User: The target is a bacterial YiaAB two helix domain-containing protein.

Target sequence: MNANKYLNSLGWGGGIVCLIAYSLNVQQILASDSALFLSMNTAGCCCLIYYTYKKEAFANTFLNTVYLCMTLLALSRHLTGLN

Starting binder: SPHLALLRLALAQVKKEIKRFRESDSEEEREDIGLEIFSTIALIAQLVAKTGPEGEKIVAEALADV

Here is the predicted structure of the unmutated complex.
């Protein structure tokens, strides 16, 4: 299996994870500030950052990196119990 | 709102990617661009989840221009 096939699978997988989290949020099953939602976004975002970087889609890489930083901050606050 | 700002940038990016897709003559190139579009759409979906109705409004306005 070549690197391009792994790379395409990573792009699809990352995108699907993000869309599943979004779907659950829209159905009000999964709150957008929950640990699970933030964790799914982190995983999908990491996949998409790597995928877009290897495809030289650097605008996408930047946007995903900014979002990842925001998401990790929110996840950190959630896990430390800053309620 | 940083999430709304990022959403606007992501919508601008997906419009550029759609234009590139429409202008492509190669099926292989279109497949690659299509996956880039999917990646951008996934980011947009995440941002809409964080921005709620305001984000949905911005997305709807952007789609009207396509």
């Amino acid at each position: 299996m070549n690197a391009n096939k792994y790379l395409n699978s990573l792009g699809w997988g990352g995108g699907i994870v993000c869309l599943i989290a979004y779907s659950l949020n829209v159905q009000q099953i999964l709150a957008s500030d929950s640990a699970l939602f933030l964790s799914m976004n982190t995983a999908g975002c990491c996949c998409l950052i790597y995928y877009t970087y290897k495809k030289e889609a650097f605008a996408n890489t930047f946007l995903n990196t900014v979002y990842l930083c925001m998401t990790l901050l929110a996840l950190s606050r959630h896990l430390t119990g800053l309620n | 709102s940083p999430h709304l700002a990022l959403l606007r940038l992501a919508l601008a990016q997906v419009k550029k990617e759609i234009k590139r897709f429409r202008e492509s003559d190669s099926e292989e190139e279109r497949e690659d661009i299509g996956l880039e579009i999917f990646s951008t759409i996934a980011l947009i979906a995440q941002l809409v989840a964080k921005t709620g109705p305001e984000g949905e409004k911005i997305v709807a306005e952007a789609l009207a221009d396509v």

Reply: All structures and outcomes here are computed predictions, not measurements, and real binding may differ.

User: The first candidate is T40→R. In binder helix 2, T40 hydrogen-bonds to target N60. Is this variant worth pursuing for binding?

Reply: No, it is predicted to bind worse. The binder has no reliable placement, so its new contacts are unknown. Arginine may be too long for a site that suits a small polar group. The starting design remains the reference, meaning the best design so far.

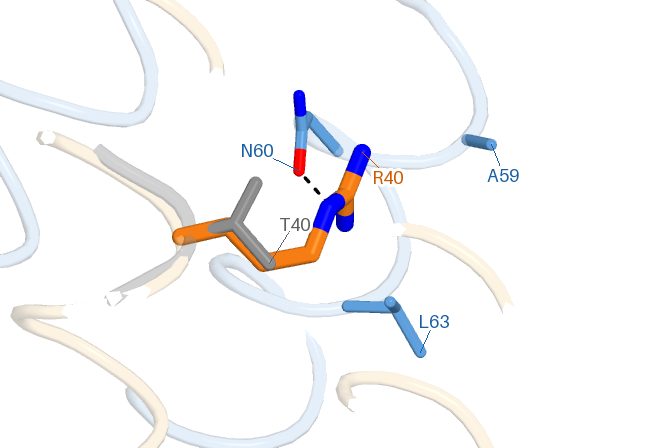
T40→R beside target A59, N60 and L63, with the old side chain gray, the new one orange and target residues blue. Each close-up shows one of several predicted models, with close polar atoms joined by dashes; the text goes by what most predictions agree on, which may be fewer bonds.

User: In binder helix 1, L6 rests against target L63, V66 and Y67, and L9 against target L63. Would L6→R + L9→M outcompete the reference?

Reply: No, the prediction suggests it would lose. No dependable bound arrangement emerges. Putting a charge against that nonpolar patch is a plausible cause, though the methionine may contribute. Neither edit is kept.

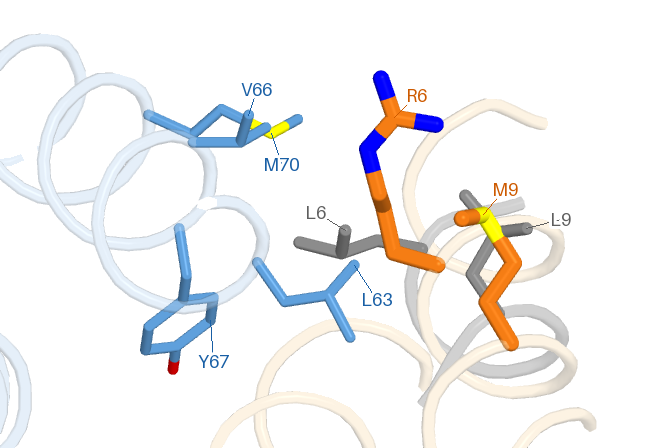
L6→R + L9→M with target L63, V66, Y67 and M70.

User: Binder A10 only grazes target L63, while L35, in helix 2, lies against target N8, W12 and Y51. How does A10→S + L35→Q look for binding?

Reply: Unremarkable, with predicted binding about the same. S10 still grazes target L63. Q35 gives up target W12 but hydrogen-bonds to N8 and Y51, so polar gains may offset lost packing. The reference stays.

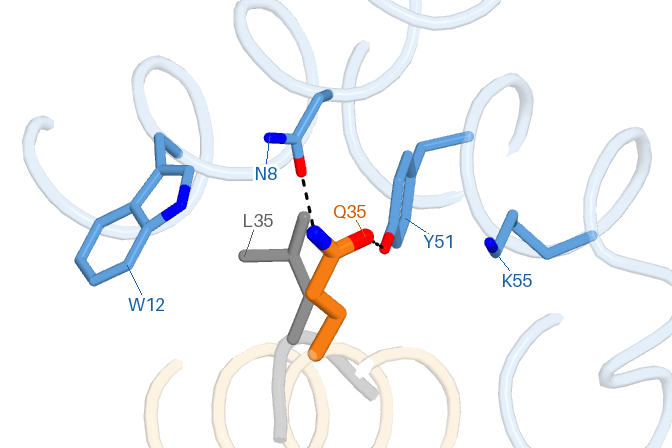
L35→Q among target N8, W12, Y51 and K55.

User: Q46, in binder helix 2, sits against target C18, N41 and Y67. How would binding shift with Q46→V?

Reply: It is predicted to strengthen greatly. Valine keeps those partners, while binder A49 gains a backbone hydrogen bond to target S32 and binder K50 settles against that serine. A compact nonpolar side chain probably fits here without the cost of burying an amide. This becomes the reference.

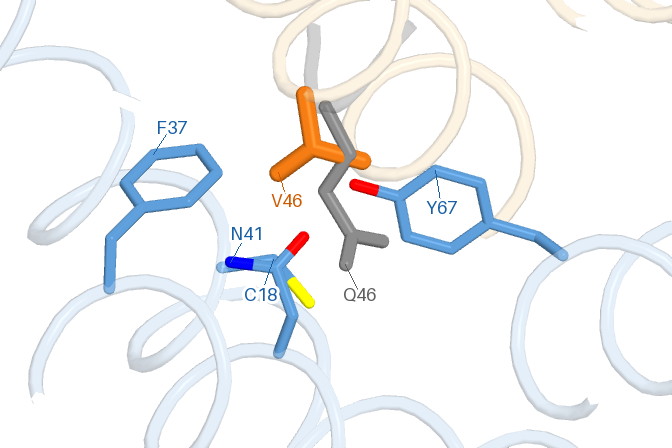
Q46→V with target C18, F37, N41 and Y67.

User: E17, in binder helix 1, hydrogen-bonds to target N60. Binder A49 touches target N25 and F37, besides its backbone bond to S32. Does E17→D + A49→L help or hurt?

Reply: It hurts badly in the prediction, which leaves the binder's position uncertain. Aspartate may fall short of target N60, or leucine may crowd a spot sized for alanine. The effects cannot be separated, and both edits are dropped.

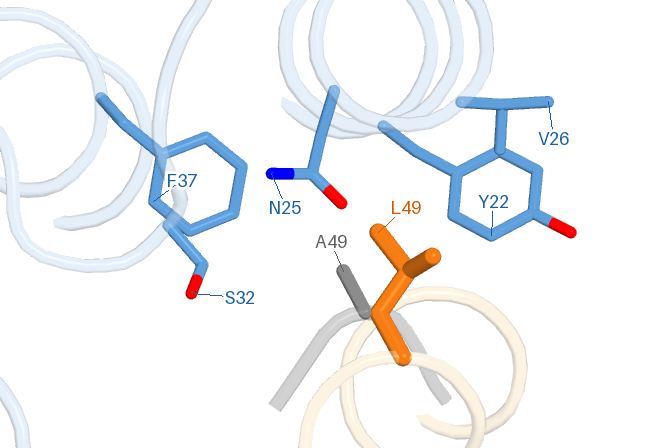
A49→L near target Y22, N25, S32 and F37.

User: K50, in binder helix 2, hydrogen-bonds to the backbone of target S32 and leans on S32 and Y67. I'm deciding whether to order K50→Q. Does it bind better or worse than the reference?

Reply: Better; predicted binding improves. Glutamine keeps the bond to target S32 and the packing against Y67, and adds a hydrogen bond to Y67. Its amide bridging both partners may explain the gain. The edit is carried forward.

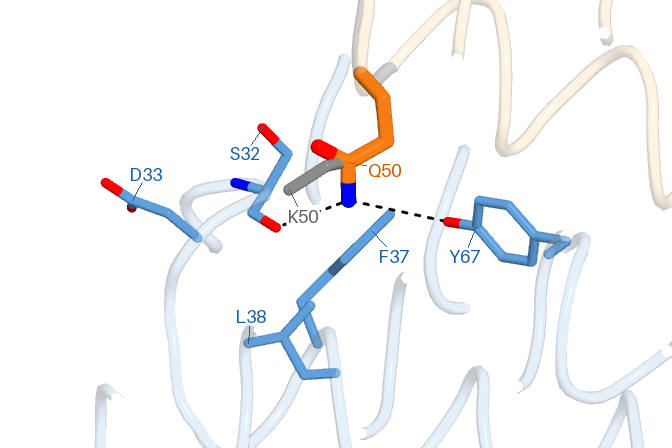
K50→Q near target S32, F37, L38 and Y67.

User: Binder S39, in helix 2, touches target L48, while I58, in helix 3, has no lasting target contact. Is S39→E + I58→E worth pursuing?

Reply: Yes, it is expected to bind better. E39 touches target L48 and T52 and hydrogen-bonds to N60 and N64, while E58 stays out of contact. Binder Q13 gains a bond to target N60, but binder E36 loses target A57, and binder T40 and Q50 lose their bonds to target N60 and Y67, respectively. The longer reach at 39 may help, though neither edit is tested alone. Both enter the reference.

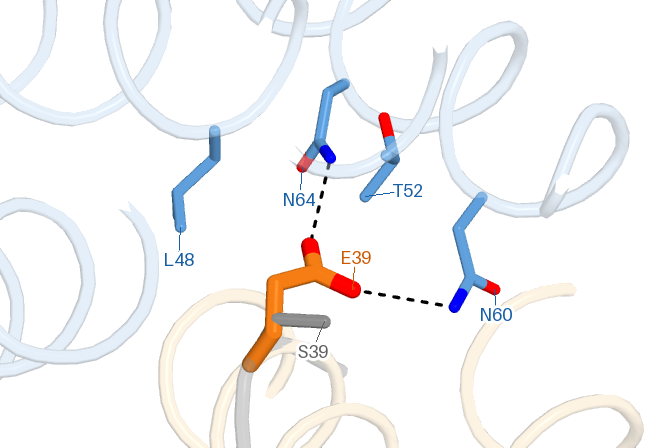
S39→E with target L48, T52, N60 and N64.

User: Binder E17 bonds to target N60, and E39 has those contacts with target L48, T52, N60 and N64. Would E17→H + E39→S outcompete the reference?

Reply: Yes, as modelled it plausibly would. H17 keeps the bond to target N60 and binder T40 regains its own. The restored S39 touches target Y51, which also gains a backbone hydrogen bond from binder E36. Binder Q13 shifts its packing from target N60 to A59, and binder L6 loses target L63 and M70. Removing two negative charges around N60 may help, and glutamate at 39 appears dispensable. Both edits are kept.

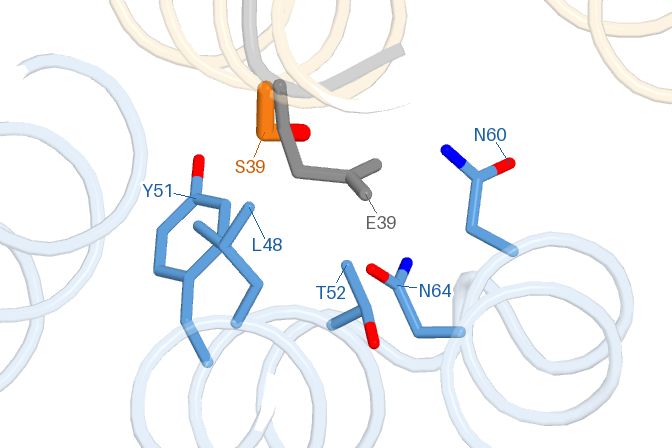
E39→S with target L48, Y51, T52, N60 and N64.

User: A42, in the middle of binder helix 2, lies against target G15 and L19. How does A42→E look for binding?

Reply: Very poor; predicted binding deteriorates sharply, with no trustworthy complex to inspect. Target G15 lacks a side chain and lets the helices approach closely, probably leaving little room or water for a glutamate. Alanine stays.

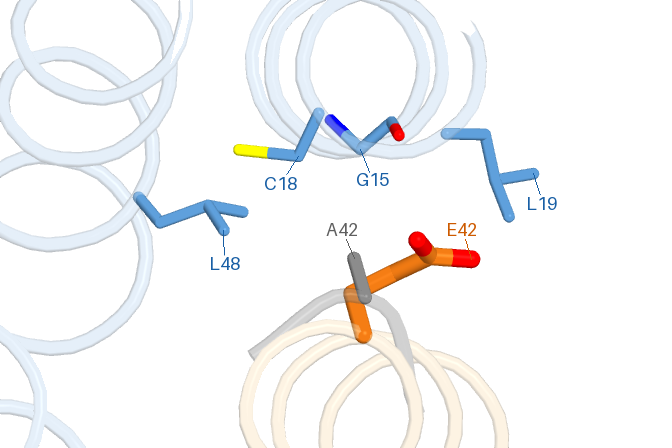
A42→E facing target G15, C18, L19 and L48.

User: S24 sits in a binder loop without any consistent target contact. How would binding shift with S24→E?

Reply: It is not expected to shift appreciably. Glutamate finds no partner either, presumably because the loop lies away from the interface. The reference is unchanged.

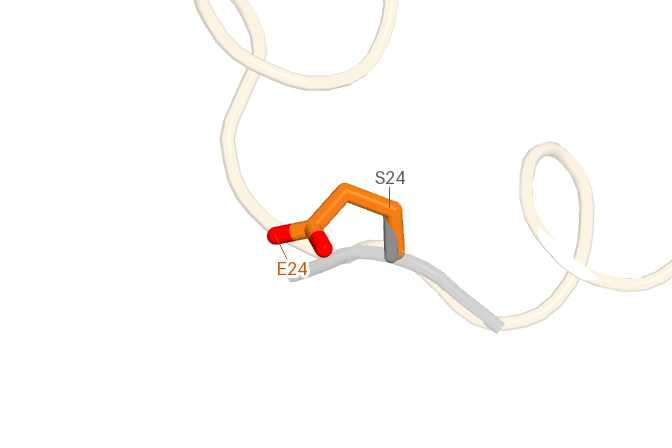
S24→E, with no target residue close enough to be drawn.

User: In binder helix 2, V46 contacts target C18, F37, N41 and Y67, and V48 contacts target Y22. Does V46→F + V48→A help or hurt?

Reply: It hurts predicted binding considerably. F46 keeps valine's partners and adds target C45, while A48 loses target Y22. Binder F38 loses target I16, and binder A42 moves from target G15 to C18. The ring may wedge the helix out of place, and the lost Y22 contact may also matter. Neither edit is adopted.

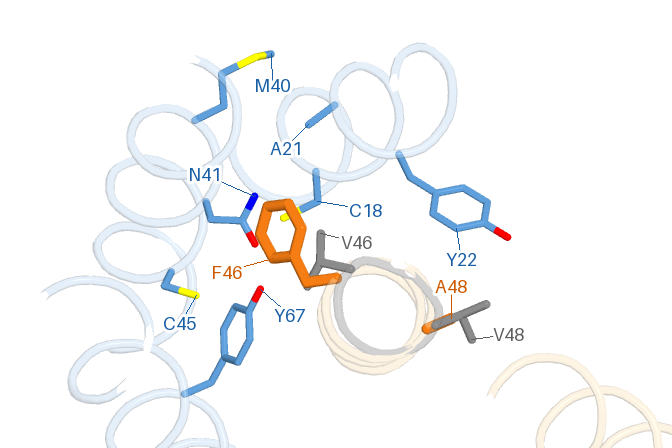
V46→F + V48→A with target C18, Y22, N41, C45 and Y67.

User: In binder helix 1, L9 rests on target L63, which A10 just brushes. I'm considering ordering L9→G + A10→I. Is it better or worse than the reference?

Reply: Better; computed binding improves. G9 hardly reaches target L63, but I10 now presses against both L63 and N60. Binder E36 gains target K55, while binder A42 loses target L19. Position 10 may be the better-aimed place for a nonpolar side chain, though the credit belongs to the pair. Both join the reference.

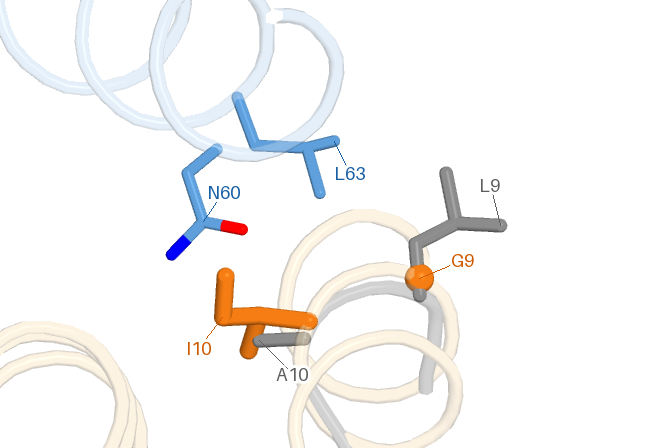
L9→G + A10→I beside target N60 and L63.

User: H3, early in binder helix 1, touches target Y67 and M70, and binder T40 bonds to target N60. Is H3→M + T40→Y worth pursuing?

Reply: No, it is predicted to bind far worse. M3 retains only target M70. Y40 bonds to the backbone of target N60 and lies against N60 and L63. Binder S39 also gains a bond to N60, but binder I10 and H17 lose hold of it. As with arginine, bulk at 40 may disrupt this cluster, although M3 could share the blame. The reference stands.

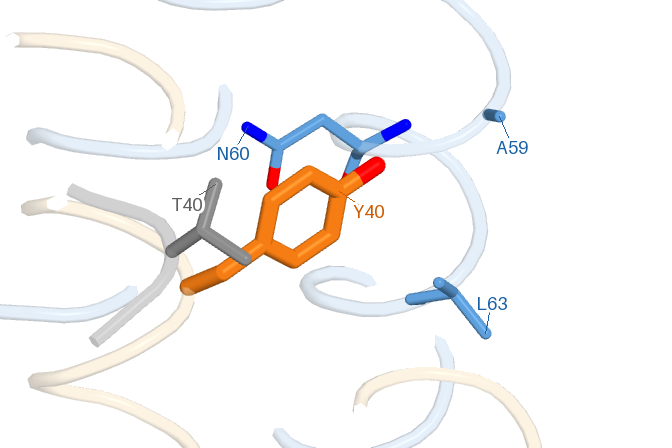
T40→Y beside target A59, N60 and L63.

User: Binder H17 hydrogen-bonds to target N60. Would H17→S outcompete the reference?

Reply: No, it is expected to lose by a wide margin. Serine makes no stable target contact, and binder E36 loses target K55, though binder Q13 moves against target N60. Serine is probably too short to supply the bond that histidine and glutamate both make. H17 is retained.

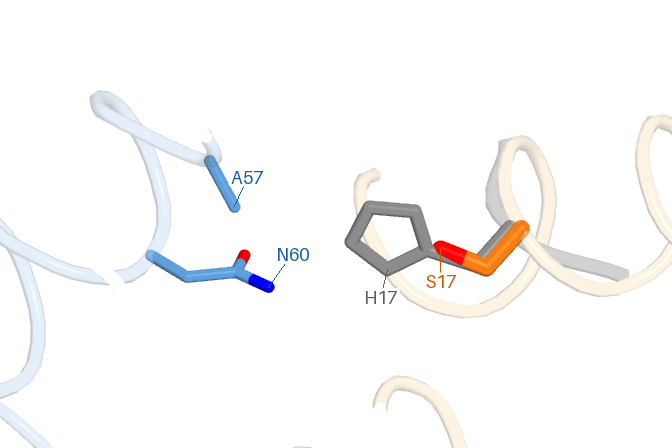
H17→S near target A57 and N60.

User: In binder helix 2, F38 covers target W12, G15, I16 and L19, and V48 touches target Y22. How does F38→I + V48→I look?

Reply: Poor; modelled binding falls steeply. I48 still meets target Y22, but I38 reaches only target W12. Binder L35, V46 and A49 also lose contacts along the helix. Losing the broad aromatic face over target G15 seems the likelier cause, though it is not isolated. Both edits are discarded.

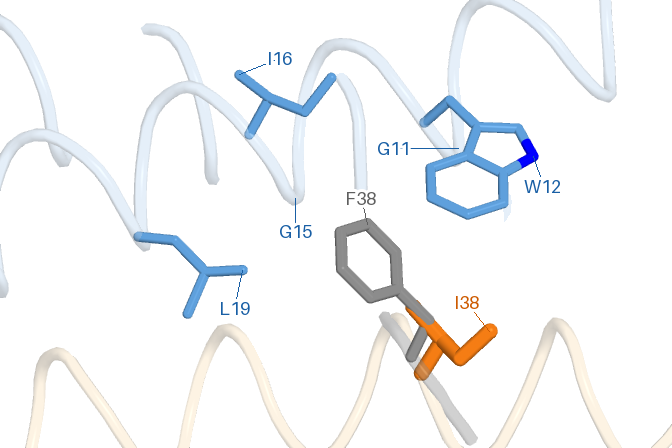
F38→I with target W12, G15, I16 and L19.

User: Binder V46 nestles among target C18, F37, N41 and Y67. How would binding shift with V46→F alone?

Reply: It is predicted to weaken greatly. The ring gains target C45 but loses F37, and binder A42 again slides from target G15 to C18. Binder A49 loses its bond to target S32, and Q50 loses the bond to target Y67 that it had recovered in the reference. Phenylalanine is thus damaging by itself, probably through excess bulk. Valine stays.

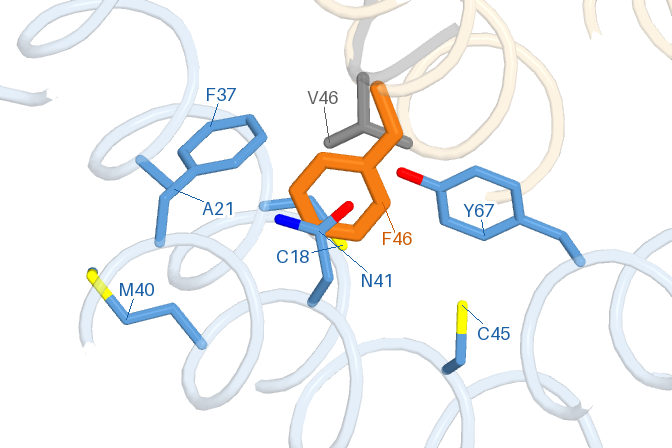
V46→F with target C18, F37, N41, C45 and Y67.

User: Binder I10 contacts target N60 and L63, and H17 bonds to target N60. Does I10→A + H17→E help or hurt?

Reply: It hurts, according to the prediction. E17 keeps the bond, but A10 scarcely reaches target L63, and binder E36 stops leaning on target Y51 and K55. With glycine at 9, alanine probably leaves L63 poorly covered, and the added charge may also count. Neither edit is kept.

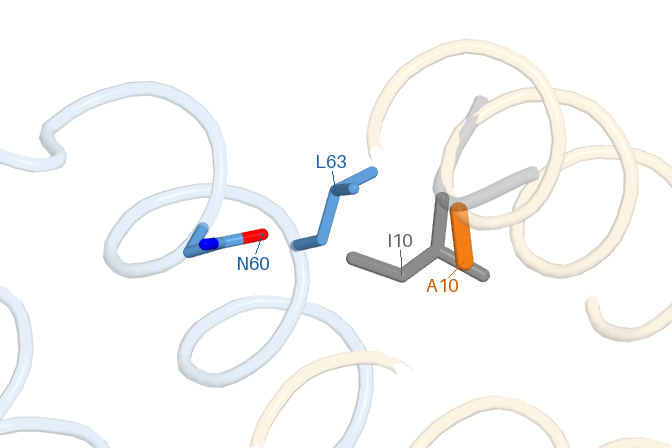
I10→A beside target N60 and L63.

User: Which design is best overall?

Reply: The one carrying L9→G + A10→I + E17→H + Q46→V + K50→Q + I58→E. It is predicted to bind far better than the start, with a confidently modelled interface.

Final binder: SPHLALLRGILAQVKKHIKRFRESDSEEEREDIGLEIFSTIALIAVLVAQTGPEGEKEVAEALADV

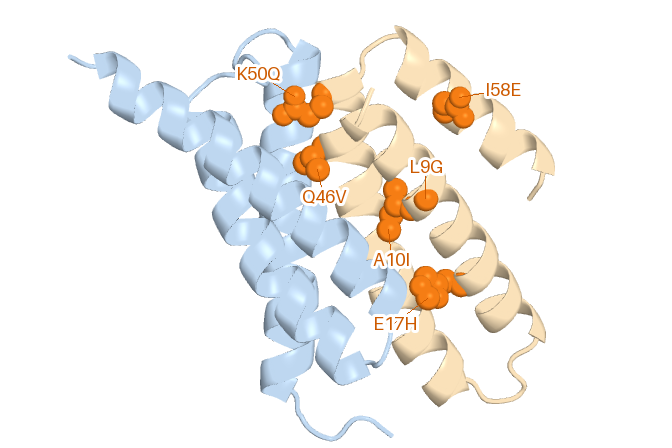
The final complex, with the target pale blue, the binder pale orange and side chains that differ from the start as orange spheres.

User: What does this target want from a binder?

Reply: The predictions favor a closely fitting helix 2, with aromatic F38 over target W12, G15, I16 and L19, small A42 against target G15, and compact, nonpolar V46 among target C18, F37, N41 and Y67. Valine at 46 gives the largest predicted gain. Nearby, they favor small A49 and an amide at 50 that can bond to target S32 and Y67.

They also favor nonpolar cover from binder L6 and I10 over target L63, V66 and Y67, and hydrogen bonds to target N60 from binder H17 and T40. Binder positions 24 and 35 appear tolerant of the polar edits tried, and the contribution of E58 is unresolved.

The predictions argue against glutamate at 42, phenylalanine at 46, bulk at 40 and a side chain at 17 too short to reach target N60. Charge at 6, a larger residue at 49 and loss of the ring at 38 also look unfavorable, though that evidence comes only from paired edits.